A glycine stands out in the site on this target, a helix-turn-helix domain-containing protein from Actinomycetes. It sits in a loop, offering its bare backbone beside a helical surface rich in leucines.

Target sequence: MTITSESTEPRRRLVLTVEEAADLLGVGRTTMYGLIQNGAVESVRIGRLRRVPADALTAFVTGLRNAEVA

Starting minibinder, 83 residues: SKEERKELAKILRELFEDIVSNIERIAKAAATATTSTTTKITTLKKSIKTFEKIAKIFYGRRRKRLEKAIKKLKKALKKAEKQ

A model of the two together, with the target as the first chain:
Amino acid sequence: MTITSESTEPRRRLVLTVEEAADLLGVGRTTMYGLIQNGAVESVRIGRLRRVPADALTAFVTGLRNAEVA
Amino acid sequence: SKEERKELAKILRELFEDIVSNIERIAKAAATATTSTTTKITTLKKSIKTFEKIAKIFYGRRRKRLEKAIKKLKKALKKAEKQ
């Protein structure tokens, strides 16, 4: 039993296709591309493929909740 | 993974339902509040405008859910305007 232990938190980022992300949000595909293009929804490229991180979706909807403050 | 996607779907659903619940809470508060009629009308018009913009982002069932909740705000506005 050695004193060394690794304190690694596995960083795992669930990514989705644009179509999957649109389905989960309940928006049209054209609307989703618009949201990605204007930066409202973060996207990443993995090789030649565009993907949407899961946390980009939760951040987007949370931002909508904040916009309704009054 | 499939379990991760399922959990994400649940989180997004809950966040969406929070928006719907907030609209309904505003409509109910306007119906029961003793605040001035002018304040009610101003607040309801602002809320309707904001939530209609949000509703246009969504599709299908989620859009219909938001539109139904917004209808409650519009009923409250009509009541306030009739006083």
């Amino acid at each position: 039993m050695t004193i060394t232990s690794e304190s690694t938190e596995p960083r795992r980022r669930l990514v989705l296709t644009v179509e999957e992300a649109a389905d989960l949000l309940g928006v049209g595909r054209t609307t989703m591309y618009g949201l990605i293009q204007n930066g409202a929804v973060e996207s990443v490229r993995i090789g030649r493929l565009r993907r949407v991180p899961a946390d980009a979706l939760t951040a987007f909807v949370t931002g909508l909740r904040n916009a309704e403050v009054a | 993974s499939k379990e991760e996607r399922k959990e994400l779907a649940k989180i997004l659903r809950e966040l969406f339902e929070d928006i719907v619940s907030n609209i309904e809470r505003i409509a109910k508060a306007a119906a029961t509040a003793t605040t001035s009629t002018t304040t009610k009308i101003t607040t309801l018009k602002k809320s309707i405008k904001t939530f209609e913009k949000i509703a246009k982002i969504f599709y299908g069932r989620r859009r219909k859910r938001l539109e139904k909740a917004i209808k409650k705000l519009k009923k409250a506005l009509k009541k306030a305007e009739k006083q």

That glycine, target Gly26, meets the loop between the binder's second and third helices, while the binder's first helix runs across the site from target Leu24 to Glu68. All structures and shifts in binding described here come from computation, not from experiment.

## Round 1: Phe58

Q: What does F58N, in the binder's loop, do to the starting design?

A: It is strongly disfavored by the calculation. Phe58 rests against target Leu25, Val27 and Leu64, and with asparagine no reliable complex is predicted. A small polar amide is probably a poor substitute for a ring among these greasy side chains.

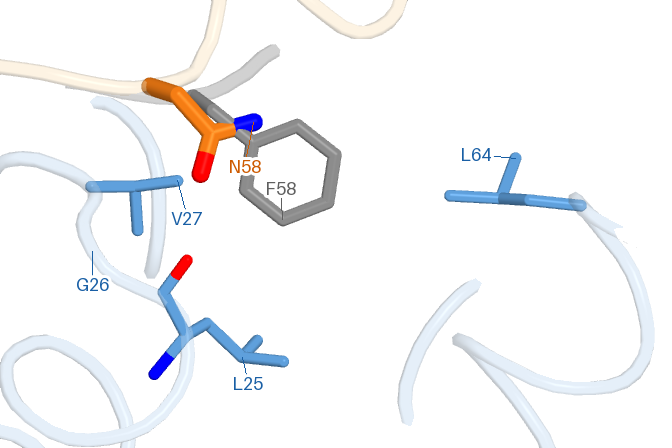
F58N beside target Leu25, Gly26, Val27 and Leu64, with the old side chain gray, the new one orange and the target's residues blue. The close-ups each come from a single predicted structure, whose polar contacts are dashed; the discussion ignores those that don't recur across predictions.

## Round 2: Tyr59

Q: How does Y59E fare, one step along the same loop?

A: The calculation favors it, and it enters the working design. Glu59 keeps the backbone hydrogen bond to target Gly26 and still lies against Val27 and Gly28. Its packing on Gly26 goes, as does that of binder Asp18 on target Arg65. A backbone bond needs no aromatic ring, which may explain why glutamate fits, but the contacts do not explain the gain.

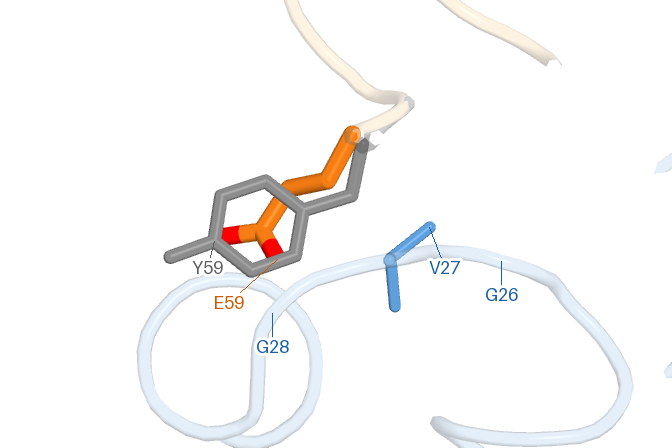
Y59E with target Gly26, Val27 and Gly28.

## Round 3: Ser1, Leu8 and Glu59

Q: What follows from S1L/L8I/E59Q?

A: The combination is disfavored. Binder position 1 loses a faint touch on target Leu14. In the first helix, Ile8 keeps target Ala54 but loses Leu24, while binder Ile11 gains target Thr58. Gln59 retains the backbone bond but leaves target Gly28. Either loss of packing could matter, and the mutations cannot be judged separately.

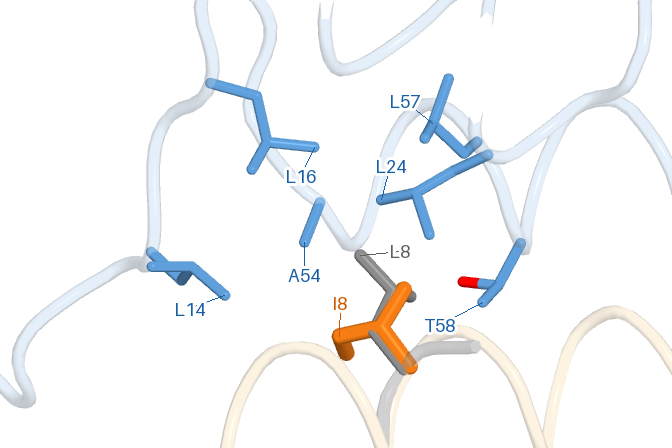
L8I among target Leu24, Ala54, Leu57 and Thr58.

## Round 4: Arg5, Leu8 and Arg62

Q: And R5A/L8G/R62K, spanning the first and third helices?

A: This set is heavily disfavored, with no dependable placement on the target. Beforehand, binder Arg5 pairs with target Glu20, Leu8 covers target Leu24 and Ala54, and Arg62 bonds to the backbone of target Leu24 and Leu25. Glycine is a plausible culprit, since it removes a hydrophobic side chain and tends to loosen helices, but it is not tested alone.

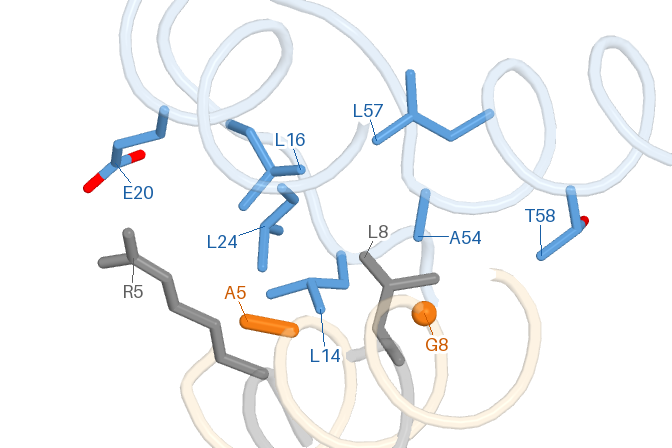
L8G and R5A, laid onto the earlier design's pose, near target Glu20, Leu24 and Ala54.

## Round 5: Leu8, Asp18 and Phe58

Q: Where does L8T/D18V/F58W leave the design?

A: It is strongly disfavored, and no convincing complex emerges. Valine cannot form the salt bridge of binder Asp18 with target Arg65, threonine offers target Leu24 less hydrophobic surface, and tryptophan may crowd target Val27 and Leu64. Any of these could contribute.

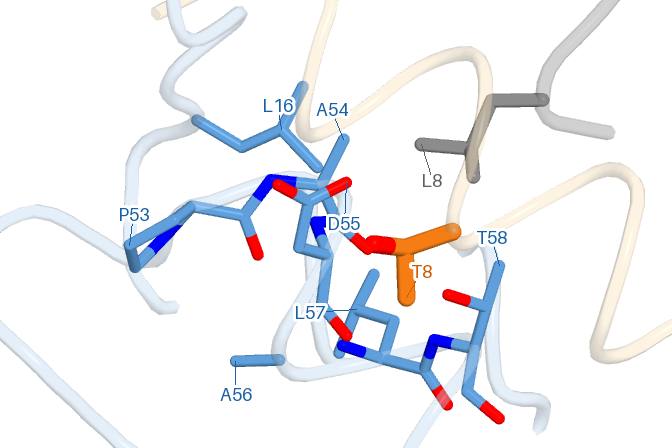
L8T, superimposed on the earlier design's pose, with target Ala54, Leu57 and Thr58.

## Round 6: Ser1, Lys46 and Ile57

Q: What happens with S1L/K46N/I57Q?

A: The calculation disfavors it by a wide margin. Ile57, in the binder's second helix, packs against target Phe60 and Leu64, whereas glutamine only grazes them and their surroundings. Position 1 stays marginal, and position 46 loses a slight touch on target Ala70. Lost hydrophobic packing at 57 is the likeliest cause, though not an isolated one.

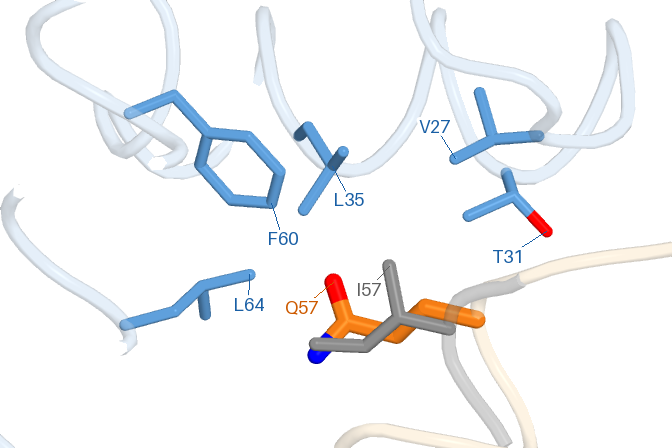
I57Q facing target Val27, Thr31, Leu35, Phe60 and Leu64.

## Round 7: Arg5

Q: Does R5K, one positive charge for another, make a difference?

A: The calculation is essentially indifferent, so Arg5 stays. Lysine preserves the salt bridge to target Glu20 and adds contact with Leu16, while binder Glu4 and Asp18 settle against target Leu14 and Arg65, respectively. Extra contacts need not mean better predicted binding.

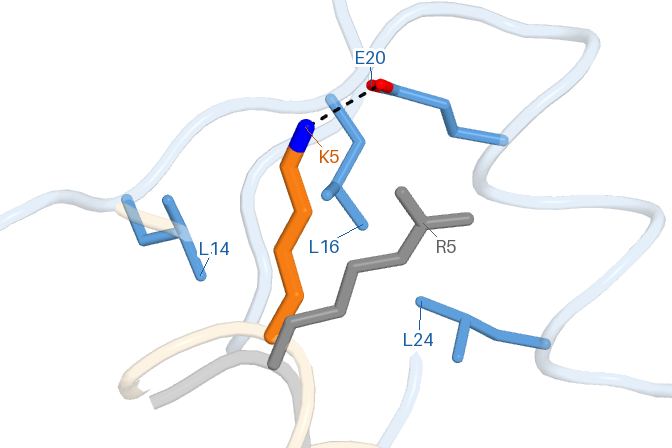
R5K near target Leu14, Leu16, Glu20 and Leu24.

## Round 8: Leu15

Q: What of L15N, midway along the first helix?

A: It is sharply disfavored. Leu15 lies across target Thr58, Val61 and Arg65, and the asparagine variant cannot be placed with confidence. Burying an amide here would probably strip away its water without supplying good replacement partners.

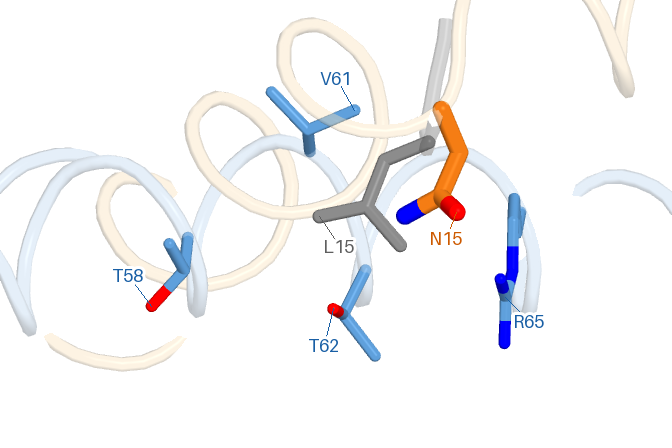
L15N, overlaid on the earlier design's pose, opposite target Thr58, Val61, Thr62 and Arg65.

## Round 9: Leu15 again

Q: How does the larger side chain of L15Y do?

A: Tyrosine is also strongly disfavored. It still reaches target Thr58, Val61 and Arg65, and binder Lys46 gains a hydrogen bond to the backbone of target Ala70, but binder Phe58 loses target Val27. The bulky ring may shift how the binder sits. Together with asparagine, this suggests that position 15 needs both the right size and a nonpolar surface.

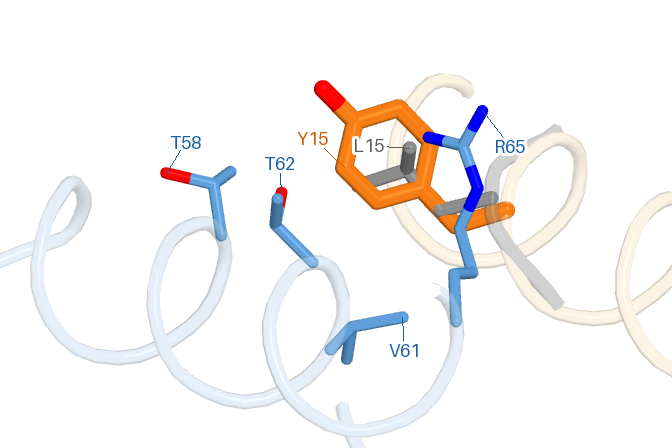
L15Y against target Thr58, Val61, Thr62 and Arg65.

## Round 10: Phe58 again

Q: What does F58I, which keeps the position hydrophobic, bring?

A: The calculation strongly disfavors it. Where Phe58 nestles against target Val27 and Leu64, isoleucine merely brushes Leu25, Gly26 and Val27. Binder Asn22 and Glu59 let go of target Glu68 and Gly28, although binder Leu12 and Ile57 gain target Val61 and Thr31. Hydrophobicity alone seems insufficient without the ring's reach and shape.

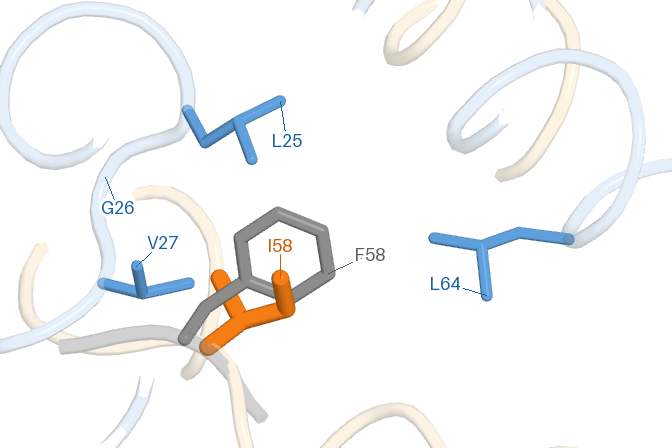
F58I beside target Leu25, Gly26, Val27 and Leu64.

## Round 11: Ile19

Q: How is I19L, a change of branching in the first helix, received?

A: It is neither favored nor disfavored, and Ile19 remains. Leucine adds target Leu64 to the existing contact with Arg65. Elsewhere, binder Asn22 shifts its packing from target Glu68 to Arg65, binder Glu59 leaves target Gly28, and binder Arg25 approaches the like-charged target Arg65. The gains and costs may cancel.

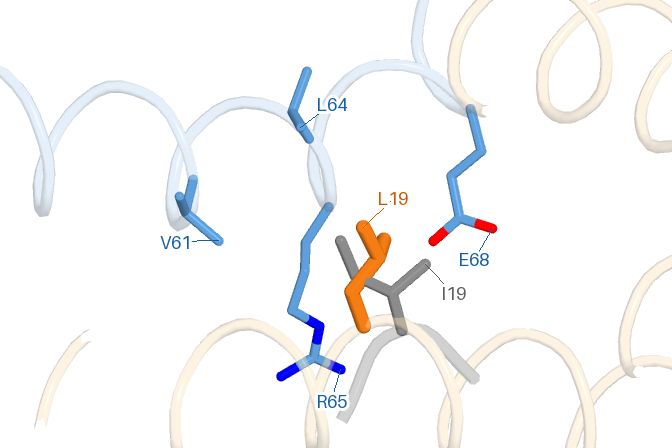
I19L with target Val61, Leu64, Arg65 and Glu68.

## Round 12: Leu12, Leu15 and Glu59

Q: What comes of shortening three side chains with L12V/L15V/E59D?

A: The result is disfavored. Val12 keeps target Leu24 and Leu25 but loses Leu57 and Thr58, and Val15 also loses target Thr58. Asp59 trades packing on target Gly28 for a hydrogen bond to its backbone. Binder Phe58 slips off target Val27, while Asp18 regains packing on target Arg65. The valines probably underfill the interface, though aspartate may share responsibility.

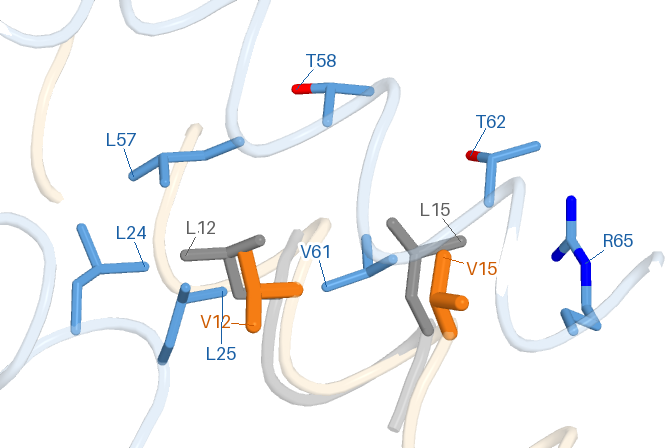
L12V and L15V across target Leu24, Leu25, Leu57, Thr58 and Val61.

## Round 13: Arg62

Q: What if R62G removes a side chain from the third helix?

A: The calculation has no real preference, and Arg62 is kept. Arginine bonds to the backbone of target Leu24 and Leu25 and leans on Leu25, while glycine makes no lasting contact. Those interactions apparently add little, perhaps because water can satisfy the same backbone groups.

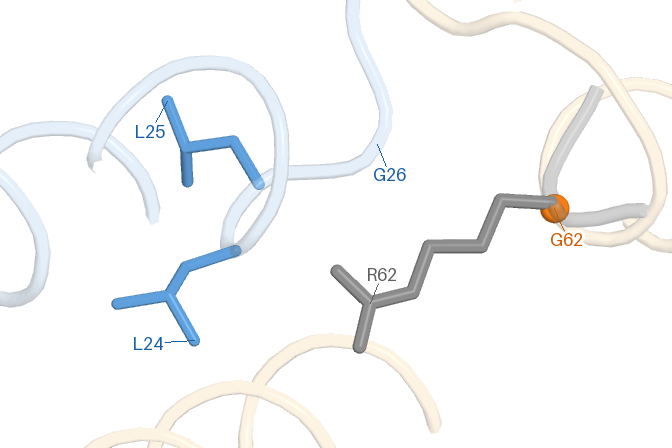
R62G next to target Leu24, Leu25 and Gly26.

## Round 14: Glu3, Ile11 and Asn22

Q: How does E3I/I11E/N22K, all in the first helix, turn out?

A: It is favored by the calculation, and all three mutations join the working design. Ile11 only skims target Thr58, whereas Glu11 packs there and forms a salt bridge with target Arg12. Lys22 exchanges asparagine's contacts with target Glu68 for hydrogen bonds to the backbone of Arg65 and Ala67, where a helix end should suit a positive charge. Binder Asp18 gains packing on target Arg65, and binder Phe51 leaves target Glu68. Position 3 has no stable contact before or after. The new polar pairings plausibly help, but no single mutation can take the credit.

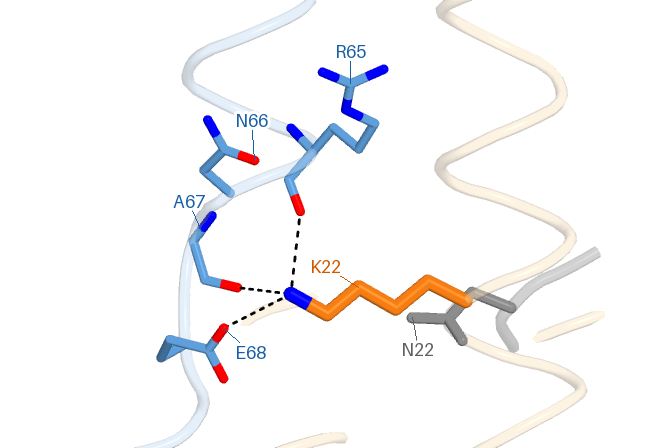
N22K alongside target Arg65, Asn66, Ala67 and Glu68.

## Round 15: Arg5, Phe58 and Arg62

Q: What does R5A/F58Y/R62L do to this working design?

A: It comes out about level in the calculation and is not adopted. Ala5 gives up the salt bridge to target Glu20, Leu62 loses arginine's hydrogen bonds, and Tyr58 holds target Leu64 but not Leu25 or Val27. The contacts do not explain why this costs so little, although keeping a similar ring at 58 may help.

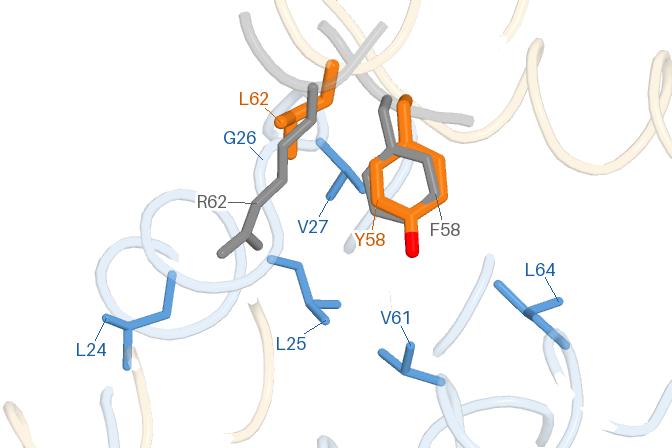
F58Y and R62L around target Leu24, Leu25, Val27 and Leu64.

## Round 16: Leu15, Lys22 and Ser47

Q: What is the verdict on L15K/K22A/S47V?

A: The calculation disfavors the trio. Lys15 still lies on target Thr58 and Val61 and adds a hydrogen bond to Thr62. Ala22 loses the bonds to the target backbone, Val47 loses a glancing contact with target Val69, and binder Phe51 returns to target Glu68. The cost could come from partly burying a charge at 15, from shortening 22, or both.

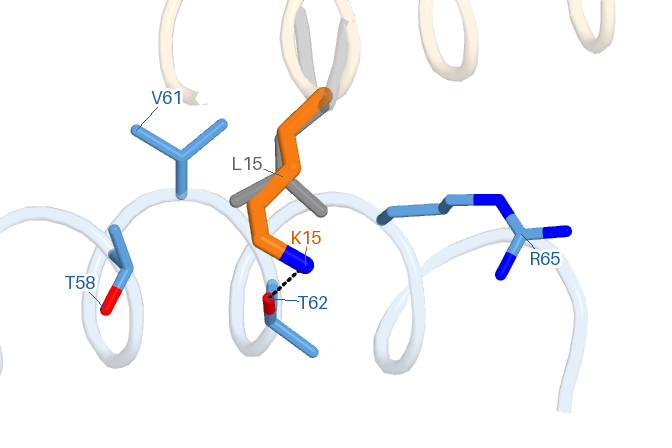
L15K opposite target Thr58, Val61, Thr62 and Arg65.

## What the target asks of a binder

The best design overall comes from round 14 and carries E3I/I11E/N22K/Y59E. The calculation strongly favors it over the start and models its interface with confidence.

Final sequence: SKIERKELAKELRELFEDIVSKIERIAKAAATATTSTTTKITTLKKSIKTFEKIAKIFEGRRRKRLEKAIKKLKKALKKAEKQ

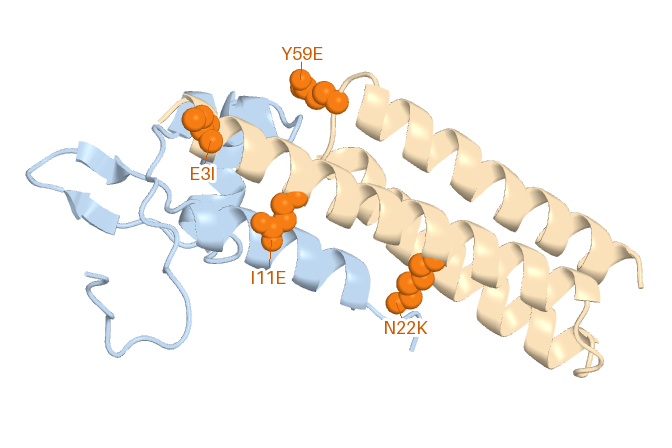
The final complex, with the target pale blue, the binder pale orange and side chains that differ from the start as orange spheres.

The predictions favor a closely fitted hydrophobic center. The clearest preferences are for binder Leu15 over target Thr58 and Val61, and binder Phe58 against target Leu25, Val27 and Leu64, with tyrosine tolerated at 58 in one combination. Grouped mutations also suggest keeping binder Leu8 and Leu12 near target Leu24, and binder Ile57 on target Phe60 and Leu64.

Around that center, they favor polar residues: binder Glu59 at the target's Gly26 loop and, as part of one joint change, Glu11 facing target Arg12 and Lys22 reaching the backbone of target Arg65 and Ala67. Binder positions 5 and 62 appear permissive despite their polar contacts, and 19 accepts leucine or isoleucine.

The predictions argue against asparagine or tyrosine at 15 and against asparagine or isoleucine at 58. Less directly, they discourage shrinking the other central hydrophobic side chains or making them polar.